Designing a minibinder for 2-amino-4-hydroxy-6-hydroxymethyldihydropteridine pyrophosphokinase from Marseilla massiliensis

Target sequence: MNSLTDSSRKSSSSNPLTHRVIIALGSNADHEANLNRALTLIGGVVDISRQTPAMWTEPVGKAAGMFLNSMVAGQTSLTLDELTEATKLMEAQCGRSAQGTAAGRIDIDIDILDYDGLRLHPDDWNRSYIKQLMKHI

Starting binder: MLTREDLYRENREIFAELLEEAKRDKSGRDIITLHGVKLKAPDGKERDVDVFITRNRRRRRLVMMVTFKNPPPGANAPYVYSERLPR

All structures and binding effects described here are computed, not measured.

Design 1. What does the loop edit R59N do to the starting binder, the first incumbent? Prediction: affinity is about unchanged. Arginine forms a salt bridge with the target's D81. Neutral asparagine gives that up but still rests against D81, while the binder's T54 gains contact with target E85. The charge pair appears dispensable, and the incumbent stays.

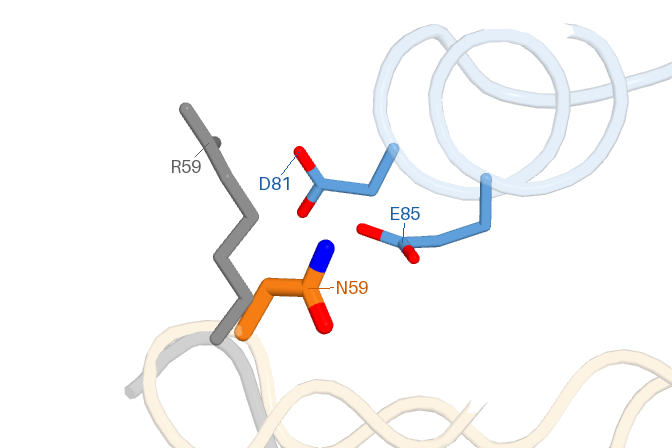
R59N near target D81 and E85, with the old side chain in gray, the new one in orange and target residues in blue. Throughout, dashed lines are the polar contacts of just the one model drawn; the text follows the consensus of the predictions, so the two can differ.

Design 2. How does the binder fare with I31V/M64E, in a loop and strand 3? Prediction: it binds worse. In the incumbent, I31 lies against the target's L89 and M64 grazes it. Shortening one side chain and charging the other may weaken this nonpolar patch, but the variant has no reliable pose, and the two effects cannot be separated.

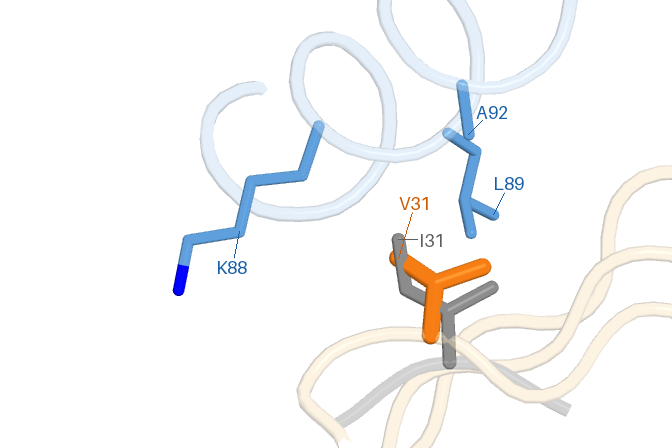
I31V beside target K88, L89 and A92.

Design 3. What follows from V63Q/P78V, on strands 3 and 4? Prediction: the pair is expected to reduce affinity. The binder's V63 sits against target E85, and its P78 against target L41. Glutamine is longer and more polar than valine, and valine branches where proline has a compact ring. With the new placement uncertain, either edit could be responsible.

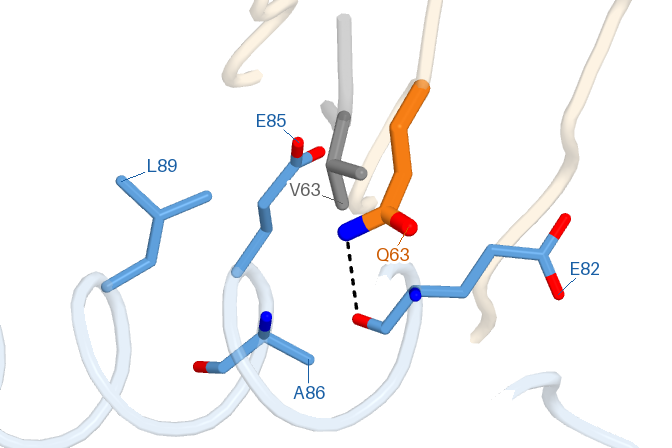
V63Q with target E82, E85, A86 and L89.

Design 4. What is the effect of M65R on strand 3? Prediction: strongly negative. Methionine nestles against L89, M90 and Q93 on a target helix. No dependable pose emerges for the arginine variant, plausibly because a charge is costly to bury in such a greasy spot.

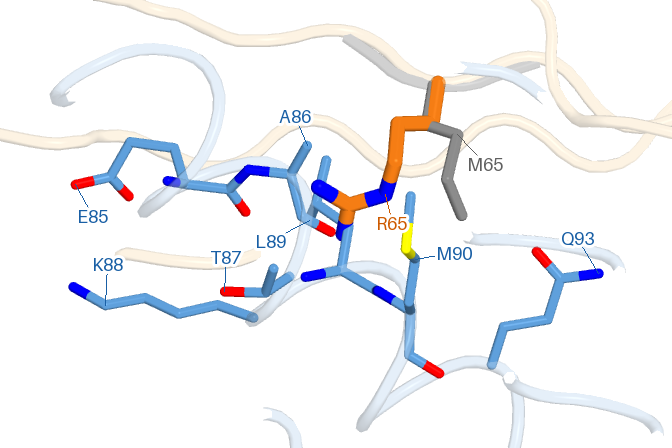
M65R laid onto the earlier design's pose, near target A86, L89, M90 and Q93.

Design 5. How does strand 3 respond to V63K? Prediction: affinity decreases sharply. Since valine touches the target's E85, lysine might seem to offer a salt bridge, yet the complex cannot be placed with confidence. The long, charged side chain may simply not fit where valine does.

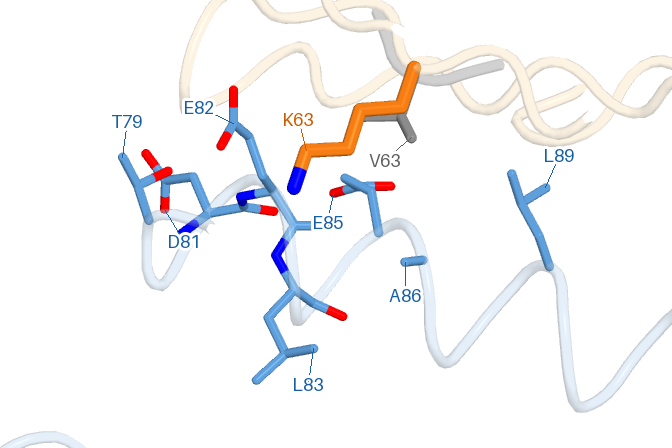
V63K overlaid on the earlier pose, with target E82, E85, A86 and L89.

Design 6. What happens with F52A on strand 2? Prediction: binding is much the same. Phenylalanine covers the target's L89 and Q93, whereas alanine reaches only L89, and the binder shifts its position. The ring seems inessential, though the edit earns no place in the incumbent.

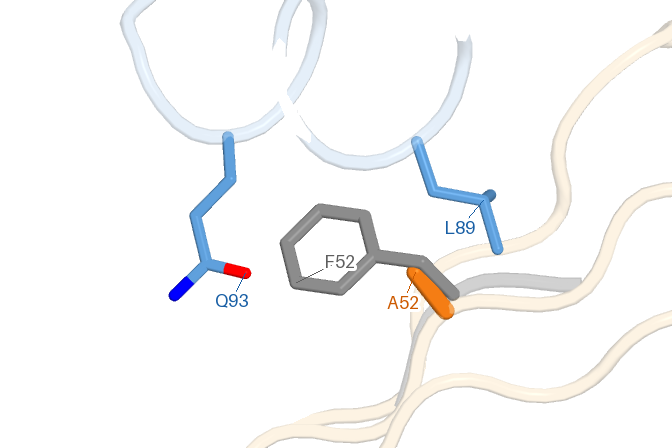
F52A facing target L89 and Q93.

Design 7. Where does I31W/V63R, in a loop and strand 3, leave the complex? Prediction: it is greatly destabilized. The original side chains meet target L89 and E85, respectively, and both replacements are much bulkier. Crowding is a reasonable guess, in line with V63K, but there is no trustworthy pose and neither edit is tested alone.

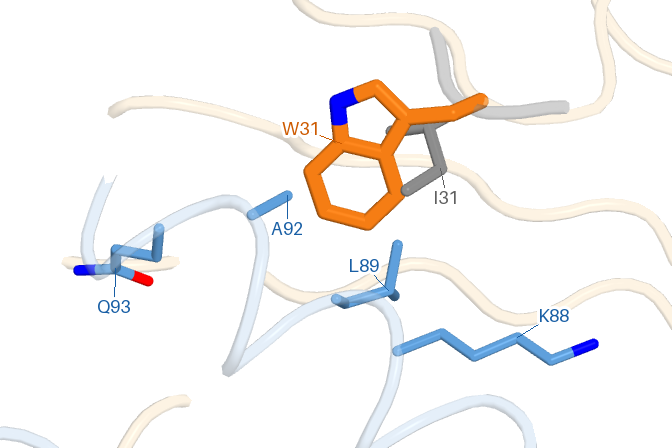
I31W superimposed on the earlier pose, near target K88, L89, A92 and Q93.

Design 8. What does R59L do in the binder's loop? Prediction: the effect is roughly neutral. Leucine keeps contact with the target's D81 without the salt bridge, and the pose moves. With both a polar and a nonpolar replacement tolerated, this position looks permissive. The incumbent keeps arginine.

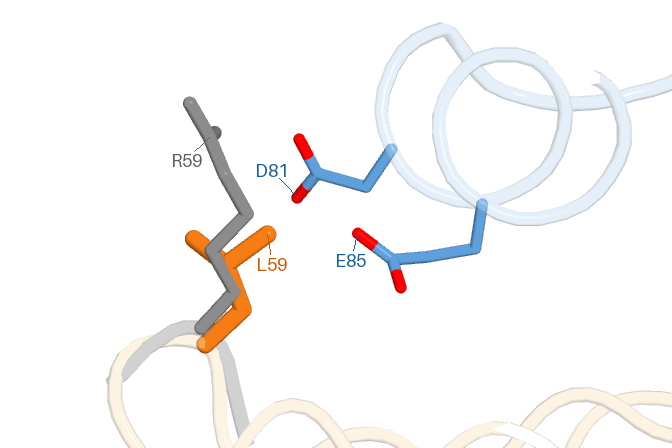
R59L next to target D81 and E85.

Design 9. How does P78W on strand 4 compare with the incumbent? Prediction: it binds worse. Proline lies against the target's L41, and the tryptophan variant finds no convincing arrangement. A large double ring may hold the strand too far from that helix.

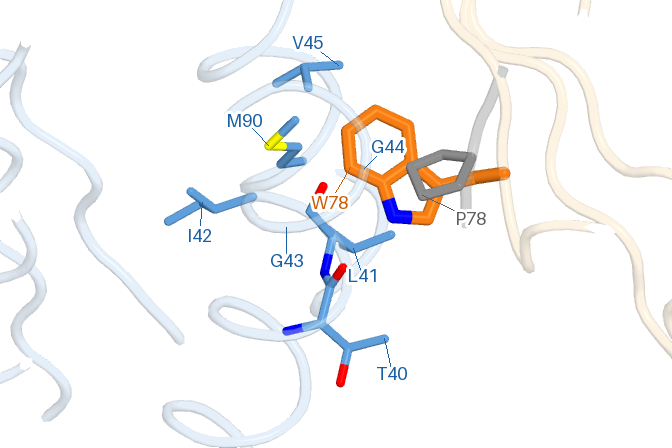
P78W placed on the earlier pose, near target T40, L41, G44 and V45.

Design 10. What comes of R61H on strand 3? Prediction: affinity hardly changes. Arginine's salt bridge to target E82 disappears, and histidine only brushes D81 and E85. New contacts from binder T54 to target E85 and from binder V80 to target L78 may compensate. The edit is not kept.

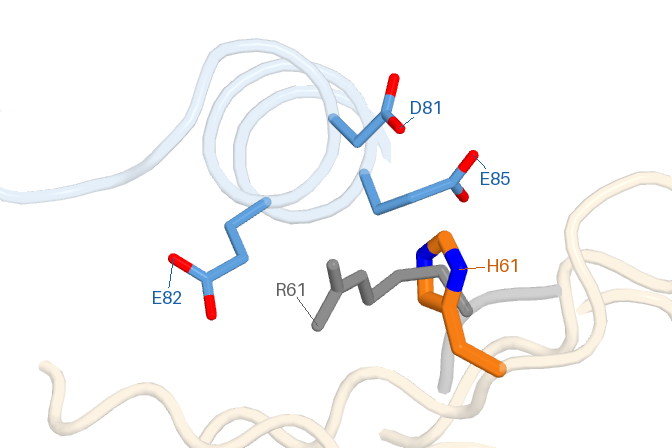
R61H among target D81, E82 and E85.

Design 11. And what of V63L, also on strand 3? Prediction: a large loss of affinity. Leucine is nonpolar like the valine that meets target E85, and only one carbon larger, yet no credible pose results. Since lysine also does badly, size or shape seems a likelier limit than charge alone. Valine's branching close to the backbone also suits a strand.

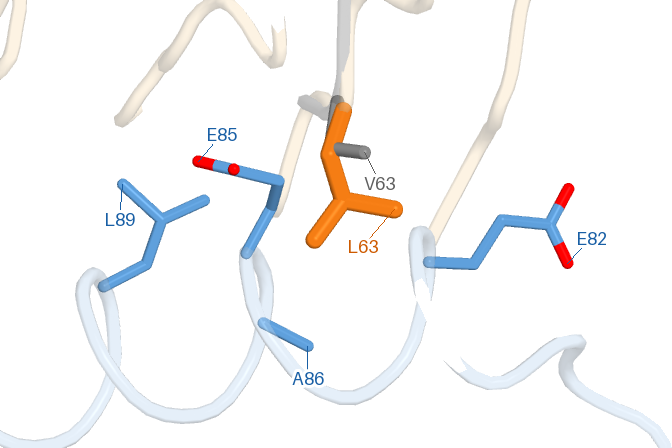
V63L set onto the earlier pose, with target E82, E85, A86 and L89.

Design 12. What does P78A do on strand 4? Prediction: it is expected to enhance affinity greatly. Where proline presses on target L41, alanine only skims L41, G44 and V45, but binder A77 now meets target T40, and binder V80 meets target L78. A smaller side chain and a backbone freed from proline's ring may let the strand settle closer, which also fits the loss with tryptophan. This design becomes the incumbent.

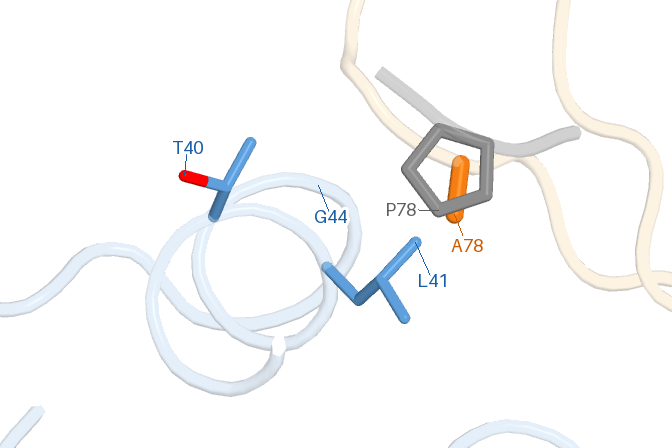
P78A beside target T40, L41 and G44.

Design 13. How does F52H/R59K, on strand 2 and in a loop, affect the new incumbent? Prediction: affinity increases. Histidine keeps phenylalanine's contacts with target L89 and Q93 and adds a hydrogen bond to Q93. That glutamine also gains a hydrogen bond from binder D50 and loses one from binder T67. Lysine preserves the salt bridge to target D81 and leans against it. A polar ring plausibly suits the border between leucine and glutamine, but neither edit can claim the gain alone. Both are carried forward.

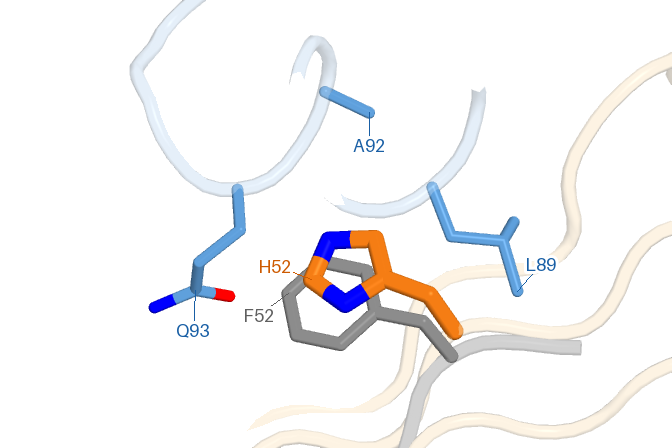
F52H with target L89, A92 and Q93.

Design 14. What is the result of T67N/S82K, on strands 3 and 4? Prediction: the binder is predicted to bind far worse. T67 touches the target's L41 and Q93, while S82 hydrogen-bonds to target E82. Asparagine lacks threonine's methyl group, and lysine may be too long for serine's place despite its complementary charge. Without a reliable pose or separate variants, the cause stays open.

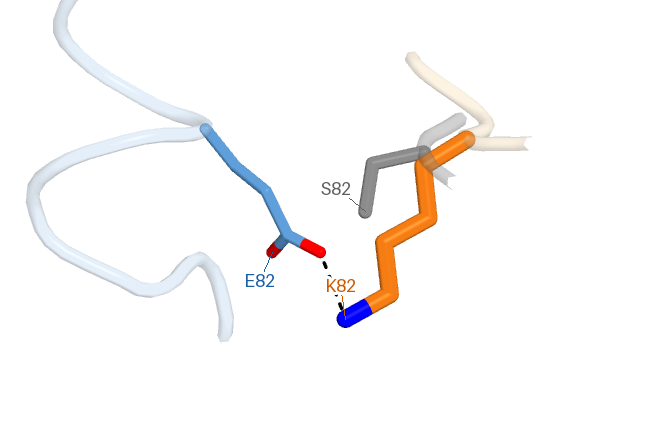
S82K opposite target E82.

Design 15. What does M65L do on strand 3? Prediction: it stabilizes the complex. Leucine retains methionine's contacts with target L89 and M90. Elsewhere, binder A78 settles onto target L41, and binder N56 loses its packing against target E85. Unlike arginine, leucine keeps the site nonpolar, and its lower flexibility may help, although the contacts alone do not explain the gain. The edit joins the incumbent.

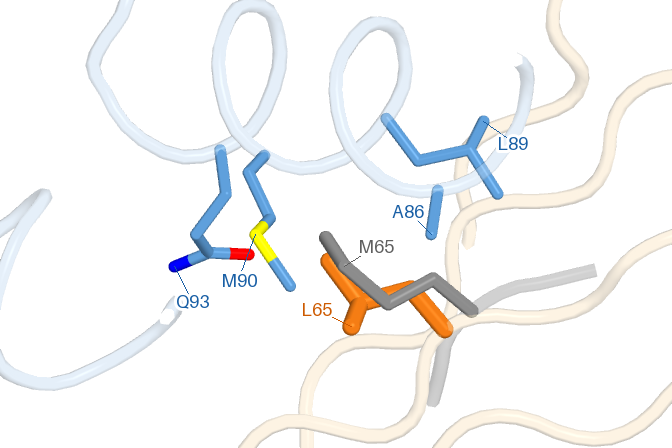
M65L against target A86, L89, M90 and Q93.

Design 16. How does V49T on strand 2 fare? Prediction: affinity stays about level. Neither valine nor the similarly shaped threonine makes lasting contact with the target, so the added hydroxyl has no evident partner there. The incumbent stands.

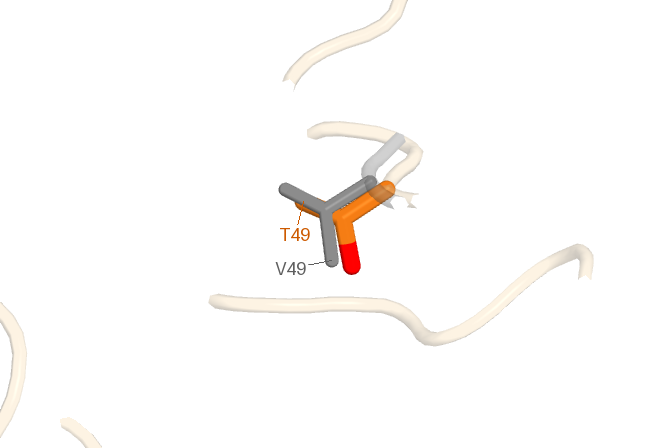
V49T, with no target residue close enough to be drawn.

Design 17. What follows from R4Q in the binder's first helix? Prediction: no appreciable change. Arginine only grazes the target's L78, and glutamine has no persistent contact, so little appears to be at stake. The edit is left out.

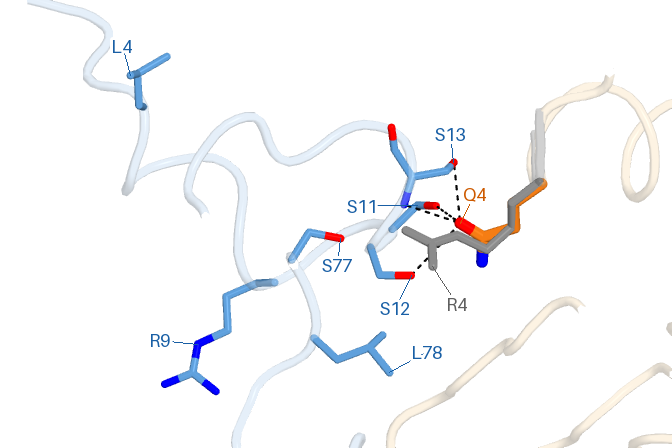
R4Q with nearby target residues, including R9, S77 and L78.

The best binder is design 15, which carries F52H/R59K/M65L/P78A. It has a confidently modelled interface and is predicted to bind far better than the starting binder.

Final sequence: MLTREDLYRENREIFAELLEEAKRDKSGRDIITLHGVKLKAPDGKERDVDVHITRNRRKRRLVMLVTFKNPPPGANAAYVYSERLPR

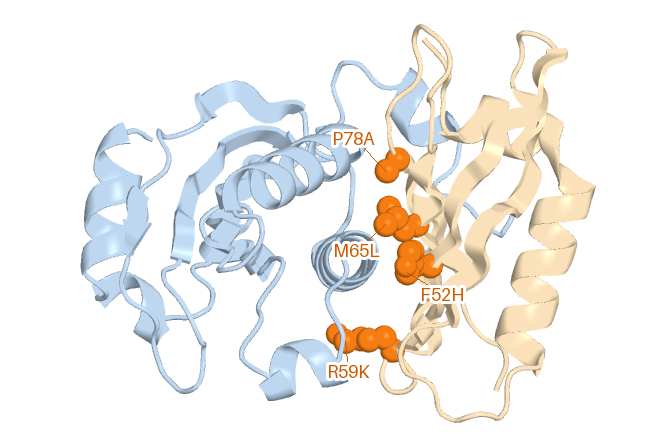
The whole final complex, with the target in pale blue, the binder in pale orange and side chains that differ from the start as orange spheres.

For this target, the predictions favor a sheet of compact side chains laid across its helices. Binder I31, H52, T54, V63 and L65 gather around target L89, with L65 also reaching M90. Position 65 does best with leucine and poorly with a charge. Position 63 favors valine, as every variant with a longer side chain there is predicted to bind worse. Facing target L41, position 78 favors a small alanine over proline or tryptophan, while nearby V80 covers target V45, L78 and A86.

Around this core, the modelled partners are polar: binder D50 and H52 hydrogen-bond to target Q93, N56 to E85, S82 to E82, and N76 to the backbone of G44. The salt bridges from binder positions 59 and 61 to target D81 and E82 appear optional, since each can be removed from the starting binder at little predicted cost. I31, T67 and S82 are prudent to keep, though they are only changed in paired edits. Above all, the predictions argue against adding bulk or charge in the closely packed center, even where an acidic target residue seems to invite a lysine.